# Mutating a nanobody against a RelE/ParE family toxin

Target, a type II toxin-antitoxin system RelE/ParE family toxin from Phenylobacterium: MSWEVRRTRRAEADLVDIWIYIAADSPAAAERVILKLEAAEGRLAEFPEMAPLREDLLPGVRAWAVGDYLIFYRVEPDAVEILRILHGARDLDDLIGG

Starting nanobody: QVQLVESGGGLVQAGGSLRLSCAASGRTFSILLMGWFRQAPGKERDIVAAIRNFDGNIYYADSVKGRFTISRDNAKNTVYLQMNSLKPEDTAVYYCNALETFRGPVRLEASWGQGTQVTVSS

The predicted pose of the binder on its target:
């Protein structure tokens, strides 16, 4: 059985928002951050349980840090499902309600 | 691979209007975002407007809000930029941008058109 990466529609929207935010200042920097996040997603597919559970934030969800970003995901029988990709410093209030 | 072709640029007097078009061809079911950037002489490329494909949510740079309208024809995978009330400061090369996702292995890639010149004379 091979593991694959699936993204929720919300996680795809998060990636678009990250692209817009960074590319407004530097398209080259935005491309590098996107590549870093992509590589991290691939590694989660190789080692689906490497990140700790963060049930204090969301039930059944794991979080993996990549620079200033957190990848929130869930392990499914045949895939890792990326739920959210959030900027830890900017988006922390969204995670903890305020 | 996606290919982006811009059209609609040109010379226009201040206060005038232009409509840019960007057609995406190739593997278009993988596009997450289409949008427009511009680069004025001696400056870095700046975002102008973008549409998220999933829900159609739209972003505008502050400098163009109320004057520019981005839209998309879903059937043609074409994005448009209607530019009204043009100012000399809008003079730039305008580039179409798309953000693509790929499956197995997953990856994300930005694609850019060749650019189309917009010149606004005073």
């Amino acid at each position: 059985m091979s593991w694959e990466v699936r993204r929720t529609r919300r996680a795809e929207a998060d990636l678009v928002d990250i692209w817009i935010y960074i590319a407004a200042d530097s398209p080259a920097a935005a491309e590098r951050v996107i590549l870093k996040l992509e590589a991290a997603e691939g590694r989660l597919a190789e080692f689906p349980e490497m990140a700790p559970l963060r049930e204090d934030l969301l039930p059944g969800v794991r979080a993996w840090a990549v620079g200033d970003y957190l990848i929130f995901y869930r392990v499914e029988p045949d895939a890792v499902e990326i739920l959210r990709i959030l900027h830890g410093a900017r988006d922390l209030d969204d995670l903890i309600g305020g | 691979q996606v290919q982006l072709v811009e059209s609609g640029g040109g010379l226009v007097q201040a206060g005038g209007s232009l409509r840019l078009s960007c057609a995406a061809s190739g593997r278009t079911f993988s596009i997450l975002l289409m949008g427009w950037f511009r680069q004025a002489p001696g400056k870095e490329r700046d975002i102008v407007a973008a549409i998220r494909n999933f829900d159609g949510n739209i972003y505008y740079a502050d400098s163009v809000k109320g004057r520019f309208t981005i839209s998309r024809d879903n059937a043609k995978n074409t994005v448009y930029l209607q530019m009204n009330s043009l100012k000399p400061e809008d003079t730039a090369v305008y580039y179409c941008n798309a953000l693509e996702t790929f499956r197995g292995p997953v990856r994300l890639e930005a694609s850019w058109g060749q650019g189309t010149q917009v010149t606004v004379s005073s």

The site is a helical face of the target, with hydrophobic L15, V16, W19 and I20, acidic E12, D17, E31 and E38, and a neighboring strand carrying V5 and R7. The nanobody covers it with all three CDRs and part of its framework. Numbering is sequential along each chain, not by an antibody scheme.

Every structure and binding effect here is computed, not measured. All mutations are in the nanobody, and each design is compared with the baseline, the best design so far.

## Design 1

Is any binding penalty predicted from N97L+T101W? Yes, a plain one. In CDR3, L97 rests against target W19 but cannot make N97's hydrogen bond to it. W101 only grazes target E12, and the binder's L32, V106 and A110 each lose a contact. The extra hydrophobic bulk seems to buy little.

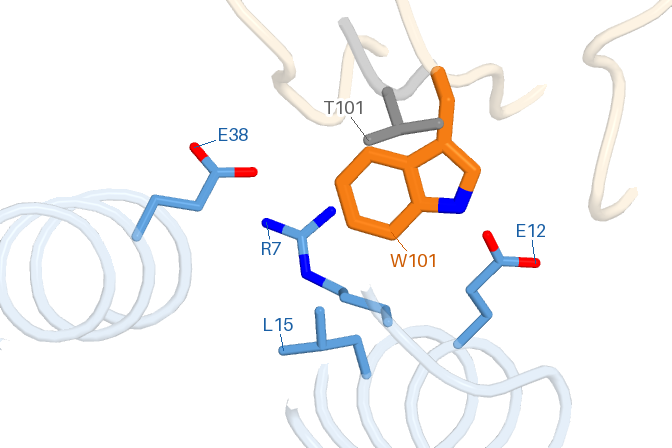
T101W near target R7, E12, L15 and E38, with the old side chain gray, the new one orange and target residues blue. Here and below, any dashes link polar atoms that lie close in one sampled model; the text follows the consensus of the predictions, so the two can differ.

## Design 2

With A50L+N97D, would the modelled complex be more or less stable? Much less stable. L50 in CDR2 reaches target I20, but D97 loses the hydrogen bond to target W19 and the nanobody shifts. A negative charge may sit poorly beside that ring, though crowding by L50 could also contribute.

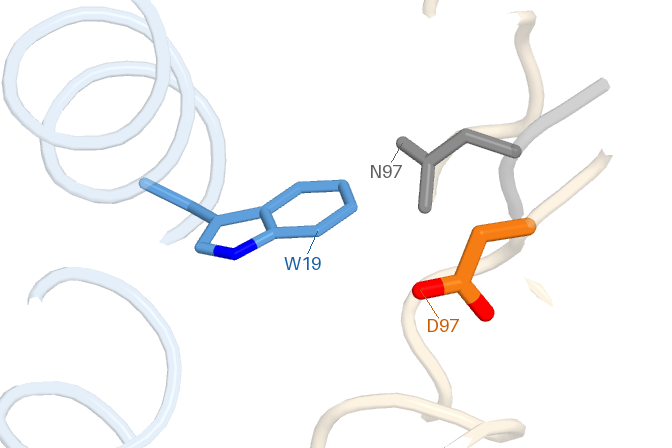
N97D beside target W19.

## Design 3

What is the predicted effect of L32M+R52L on binding? Strongly negative. No reliable pose emerges, so the new contacts are unknown. L32 in CDR1 lies against target E12 and V16, while R52 in CDR2 forms a salt bridge with target D17. Leucine cannot replace that charge pairing, which is a plausible cause.

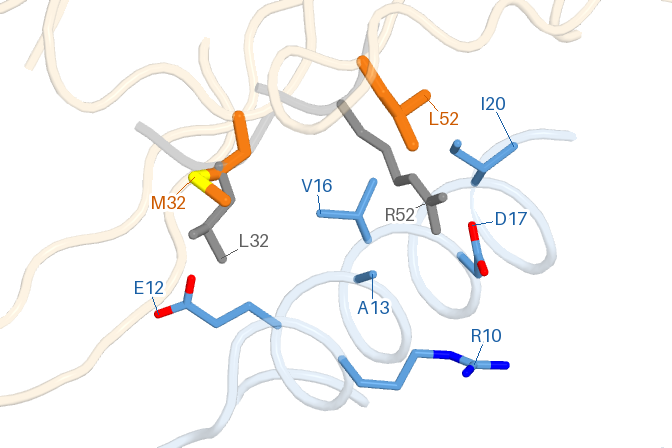
R52L and L32M near target E12, V16 and D17.

## Design 4

Should T101S+G104R go into affinity maturation? Yes, it is predicted to boost binding. T101 only brushes target R7 and E12, whereas S101 hydrogen-bonds to E12, perhaps because a smaller side chain positions its hydroxyl more freely. R104 merely skims target E4. The new bond is the likelier source of the gain, and both mutations enter the baseline.

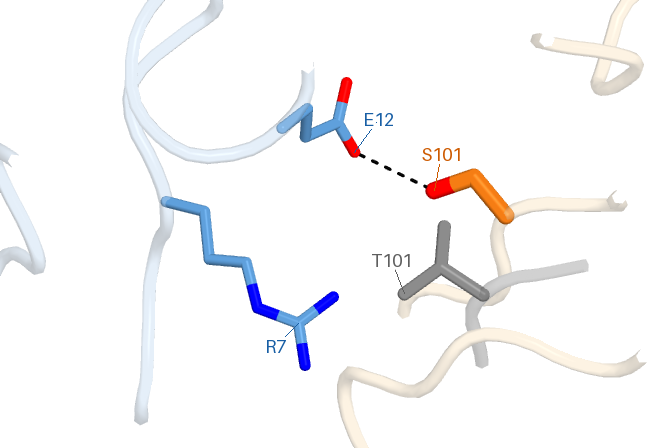
T101S beside target R7 and E12.

## Design 5

Is F54S+E100S+R104N+V106P predicted to strengthen or weaken binding? Neither; it stays about the same. S54 gives up F54's contact with target A13, and P106 keeps target V5 but loses R7. Positions 100 and 104 contribute little before or after. Added packing by the binder's L33, A50 and R52 may offset the losses. The baseline stands.

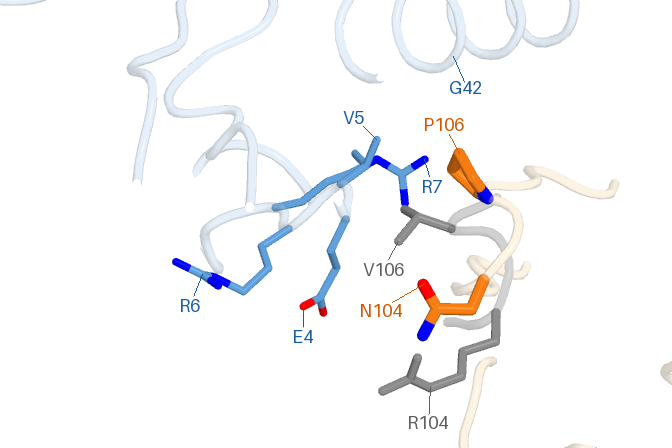
V106P and R104N along target E4, V5, R6 and R7.

## Design 6

Does R52I+F54I+Y59F+R107I carry a predicted binding penalty? Yes, a large one. I52 lies against target V16 and I20 but forfeits the D17 salt bridge. I54 loses target A13 and F59 loses I20, while I107 gains E38. Making CDR2 more hydrophobic apparently loosens its hold on the helix.

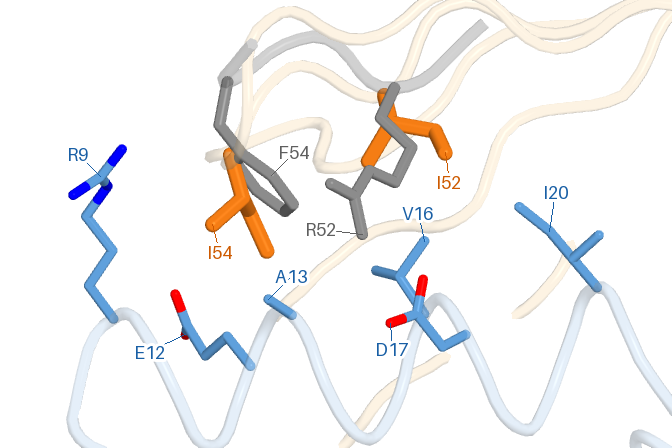
R52I and F54I near target R9, A13, V16, D17 and I20.

## Design 7

Would S101G+R107I make the modelled complex more or less stable? Less stable. Glycine has no hydroxyl, so the hydrogen bond to target E12 disappears. I107, like R107, hardly meets target R7 and E38. The missing bond is the clearest explanation, although removing a positive charge near E38 could also matter.

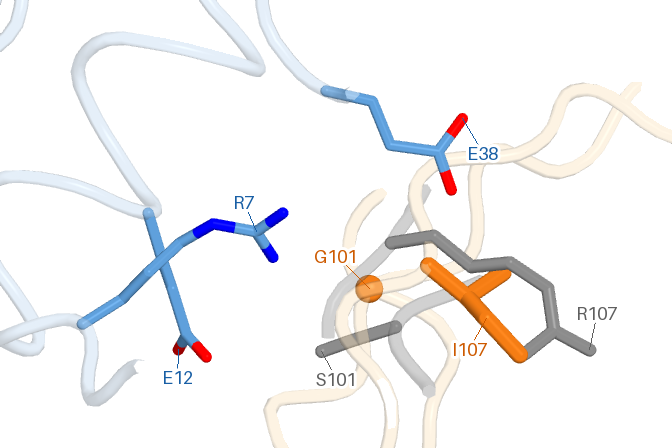
R107I and S101G near target R7, E12 and E38.

## Design 8

What is the predicted effect of R52K+V106P on binding? Positive. K52 preserves the salt bridge to target D17 and the V16 contact, and adds I20. P106 keeps target V5 and R7 and gains a backbone hydrogen bond to R7, possibly by stiffening CDR3 against the strand. That bond is absent with V106P in design 5, so context seems to matter. Both mutations join the baseline.

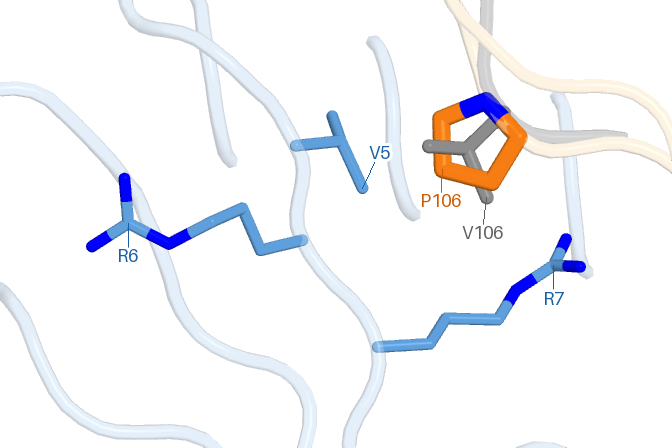
V106P against target V5, R6 and R7.

## Design 9

Is L32W+K52M+F54W+R107Y worth taking into affinity maturation? No, it is predicted to undermine binding severely. The model cannot place the nanobody with confidence. Methionine lacks the charge K52 offers target D17, and W32 may be too large for leucine's place against target E12 and V16. The individual effects cannot be separated.

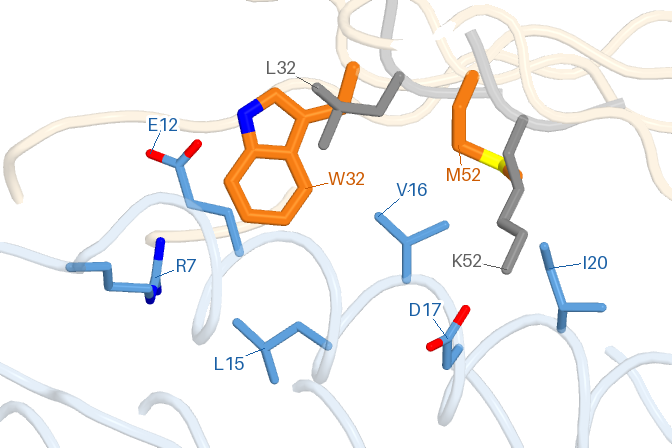
L32W and K52M near target E12, V16, D17 and I20.

## Design 10

Should we expect Y59R+R107D to strengthen or weaken binding? We expect it to weaken binding. R59 still lies against target I20, though without tyrosine's flat ring. At position 107, a marginal contact becomes a negative charge close to target E38, and the two acids probably repel.

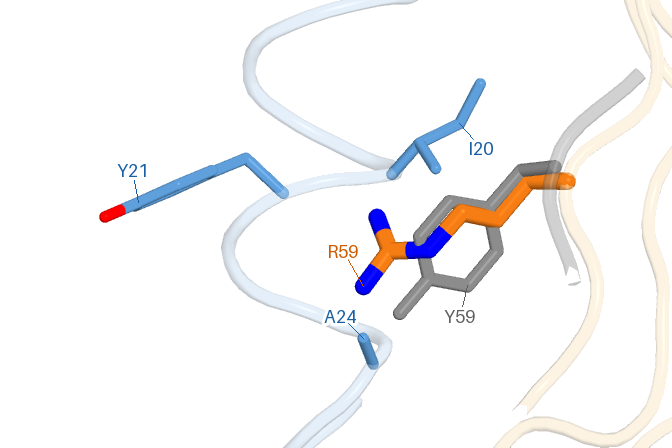
Y59R near target I20, Y21 and A24.

## Design 11

Is any binding penalty expected from K52P+S101I+L108T+A110R? Yes, a heavy one. P52 loses the salt bridge to target D17, and I101 loses the hydrogen bond to E12. T108 gives up both L15 packing and the backbone bond to E38, while R110 finds no steady partner. The nanobody shifts, plausibly because several anchors go at once.

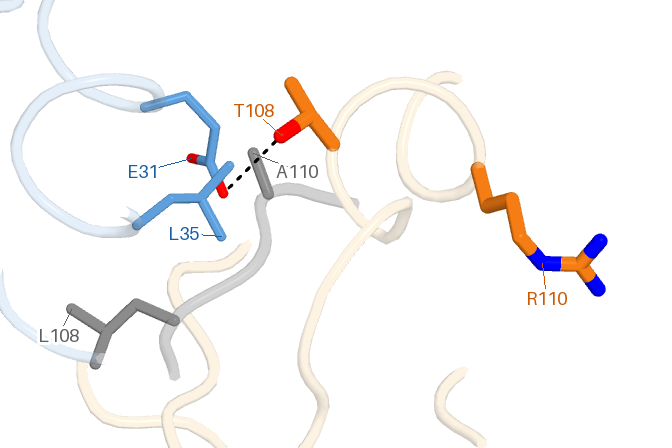
L108T and A110R near target E31 and L35, with the old binder laid onto the new pose.

## Design 12

With L32V+E100S+L108I+E109I, is the modelled complex more or less stable? More stable. V32 keeps target V16 but leaves E12, against which the binder's S101 now packs. I108 retains leucine's L15 contact and backbone bond to E38. Positions 100 and 109 make no steady contact either way, so the contacts explain little. Removing two glutamates may ease repulsion from this acidic face. All four mutations enter the baseline.

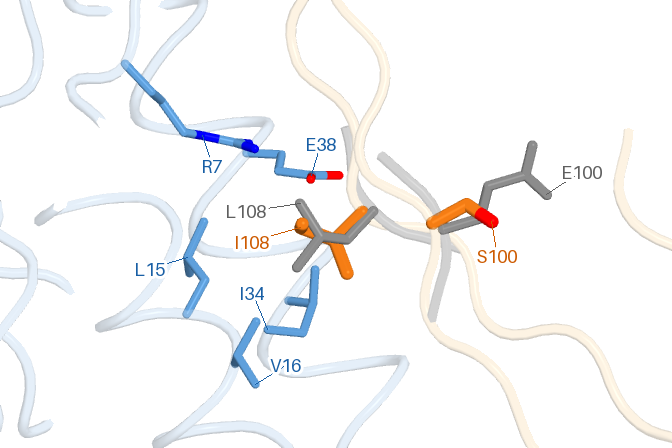
L108I and E100S near target R7, L15, V16, I34 and E38.

## Design 13

What effect is L33I+S101M+I108N+A110Y predicted to have on binding? A negative one. M101 spreads over target E12, L15 and V16 but loses the hydrogen bond. N108 trades L15 for I34 and new bonds to R7 and E38, and Y110 reaches W19. However, I33 loses target V16, and framework W112 loses target W19 and P27. The new contacts apparently do not repay the old.

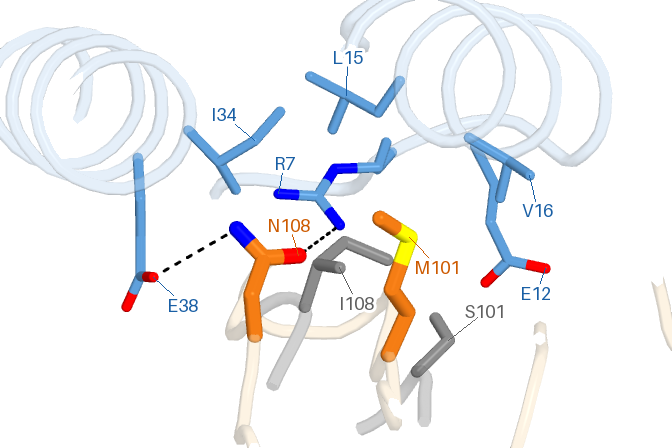
I108N and S101M near target R7, E12, L15, V16, I34 and E38.

## Design 14

Should N97W+L99V go forward to affinity maturation? No, predicted binding drops sharply. Both positions touch target W19 before and after, but framework W112 loses its W19 contact and its hydrogen bond to target E31. The bulky W97 may crowd this neighbor out, and the shorter V99 may fit less snugly.

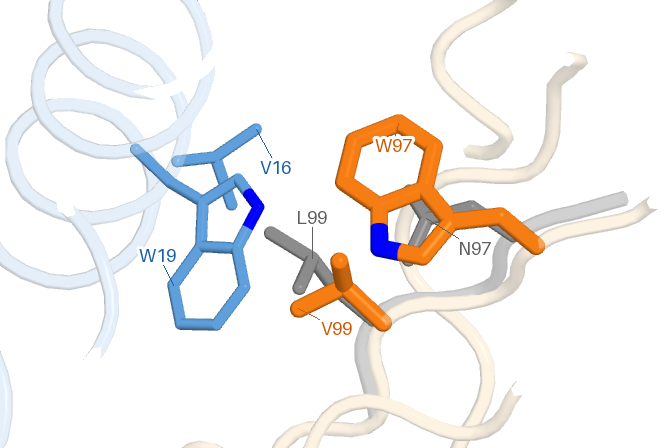
L99V and N97W beside target V16 and W19.

## Design 15

Is Y59D+L99F predicted to strengthen or weaken binding? It is predicted to weaken it greatly. F99 extends leucine's contact with target W19 to V16 and I34, while D59 all but leaves target I20. A short, charged side chain is a poor cover for isoleucine, but F99 may share the blame.

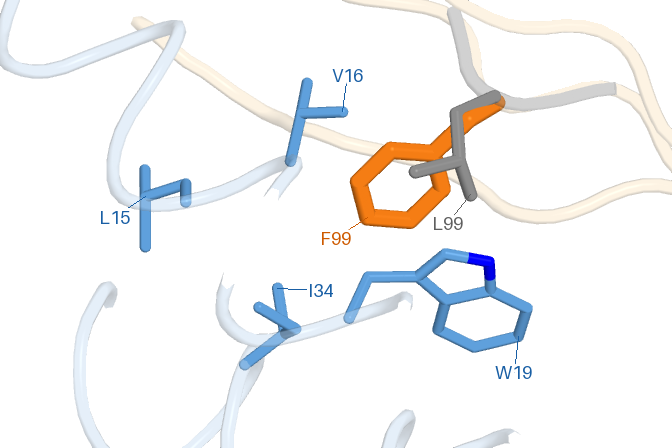
L99F among target L15, V16, W19 and I34.

## Design 16

Does the model predict a binding penalty from L99F+R107W? Yes, a large one, despite broader contact. F99 meets target L15, V16, W19 and I34. W107 spreads over target V5, E38 and nearby residues, with backbone bonds to R7 and E38. Yet the binder's P106 stops packing against the strand, and S101 against target E12. The large rings may force CDR3 out of its preferred fit.

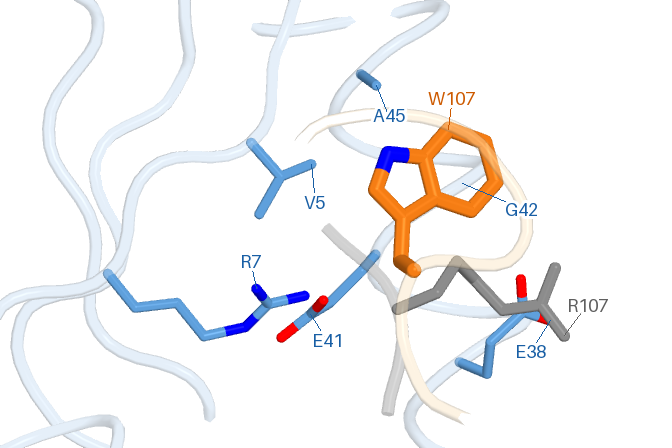
R107W near target V5, R7, E38, E41, G42 and A45, with the old binder laid onto the new pose.

## Design 17

Would K52R+N97R+L99R+P106D leave the modelled complex more or less stable? Far less stable, with no dependable pose. R52 pairs with target D17 in earlier designs, so it is an unlikely cause. More probably, two arginines suit the hydrophobic surroundings of target W19 badly, and aspartate cannot replace proline against target V5 and R7.

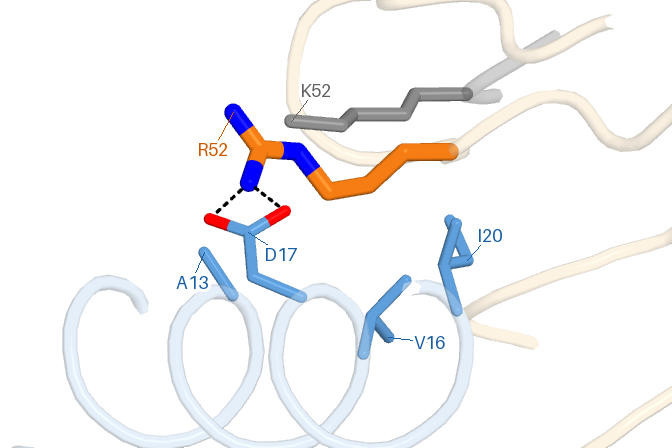
K52R near target A13, V16, D17 and I20.

## Design 18

What is the predicted effect of L99K+P106F on binding? Strongly negative. The nanobody's position becomes uncertain, so any explanation is tentative. K99 puts a charge where leucine covers target W19, and F106 replaces a compact, rigid contact with the target strand by a bulky one.

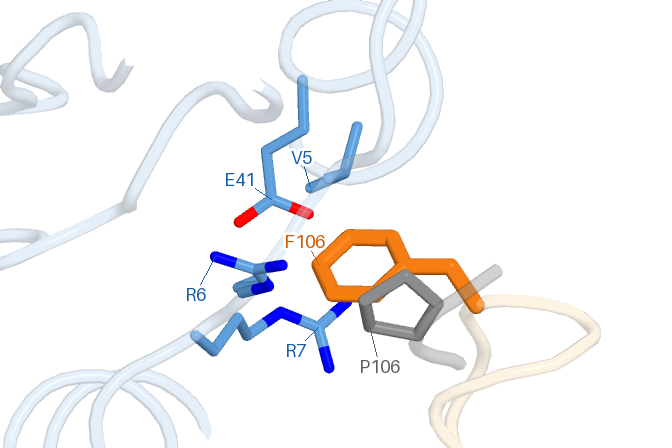
P106F near target V5, R6, R7 and E41.

## Design 19

Does L33Y+F54M+R107T+I108L belong in affinity maturation? No, it is predicted to undermine binding. Y33 keeps target V16, W19 and I20 and adds a hydrogen bond to W19, while positions 54, 107 and 108 keep their contacts. The binder's V32 and S101 lose packing on target V16 and E12, respectively. The larger Y33 may disturb them, but the contacts give no firm explanation.

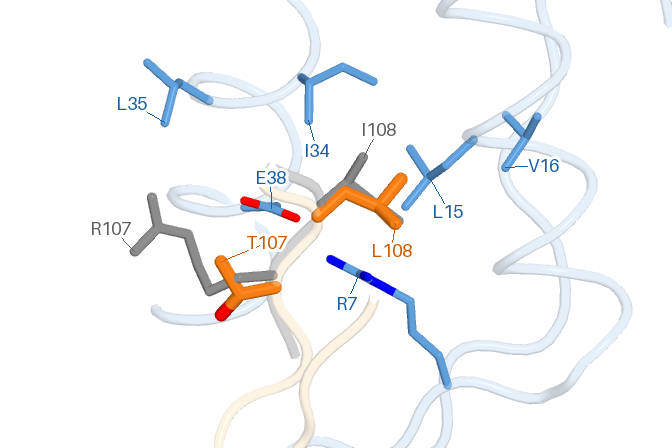
I108L and R107T near target R7, L15, V16, I34 and E38.

## What this target wants

Design 12 is the best overall, with a confidently modelled interface and far better predicted binding than the start. It carries L32V+R52K+E100S+T101S+G104R+V106P+L108I+E109I.

Final nanobody: QVQLVESGGGLVQAGGSLRLSCAASGRTFSIVLMGWFRQAPGKERDIVAAIKNFDGNIYYADSVKGRFTISRDNAKNTVYLQMNSLKPEDTAVYYCNALSSFRRPPRIIASWGQGTQVTVSS

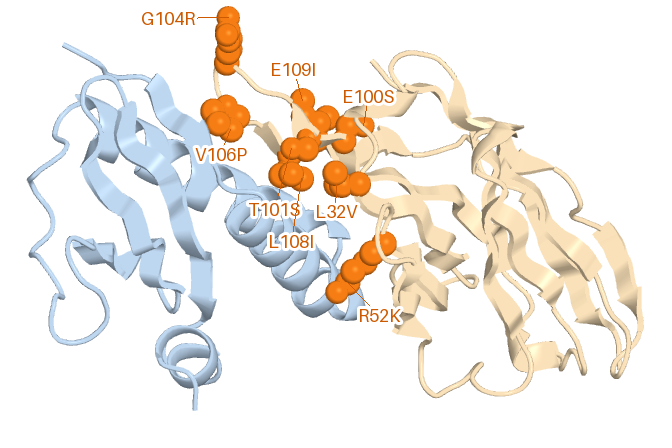
The final complex, with the target pale blue, the binder pale orange and side chains that differ from the start as orange spheres.

Mutations always come in groups here, so single-position preferences are inferences. The predictions favor a close-fitting cover for target V16, W19 and I20: medium-sized aliphatic residues at binder positions 32, 33 and 99, a small, neutral N97, and aromatic F37, Y59 and W112. Every design that changes 33, 59, 97 or 99 fares worse.

Around that core, they favor a positive charge at binder position 52 for target D17, a serine hydroxyl at 101 for E12, and a compact residue, proline in the best design, at 106 for V5 and R7. Position 108 suits isoleucine or leucine, which packs against target L15 while its backbone bonds to E38. R107 seems worth keeping despite its slight contact, and positions 100 and 109 do well without their acids.

The predictions disfavor new charges beside target W19, an acid near target E38, loss of the D17 salt bridge, and large rings that add contacts while dislodging their neighbors.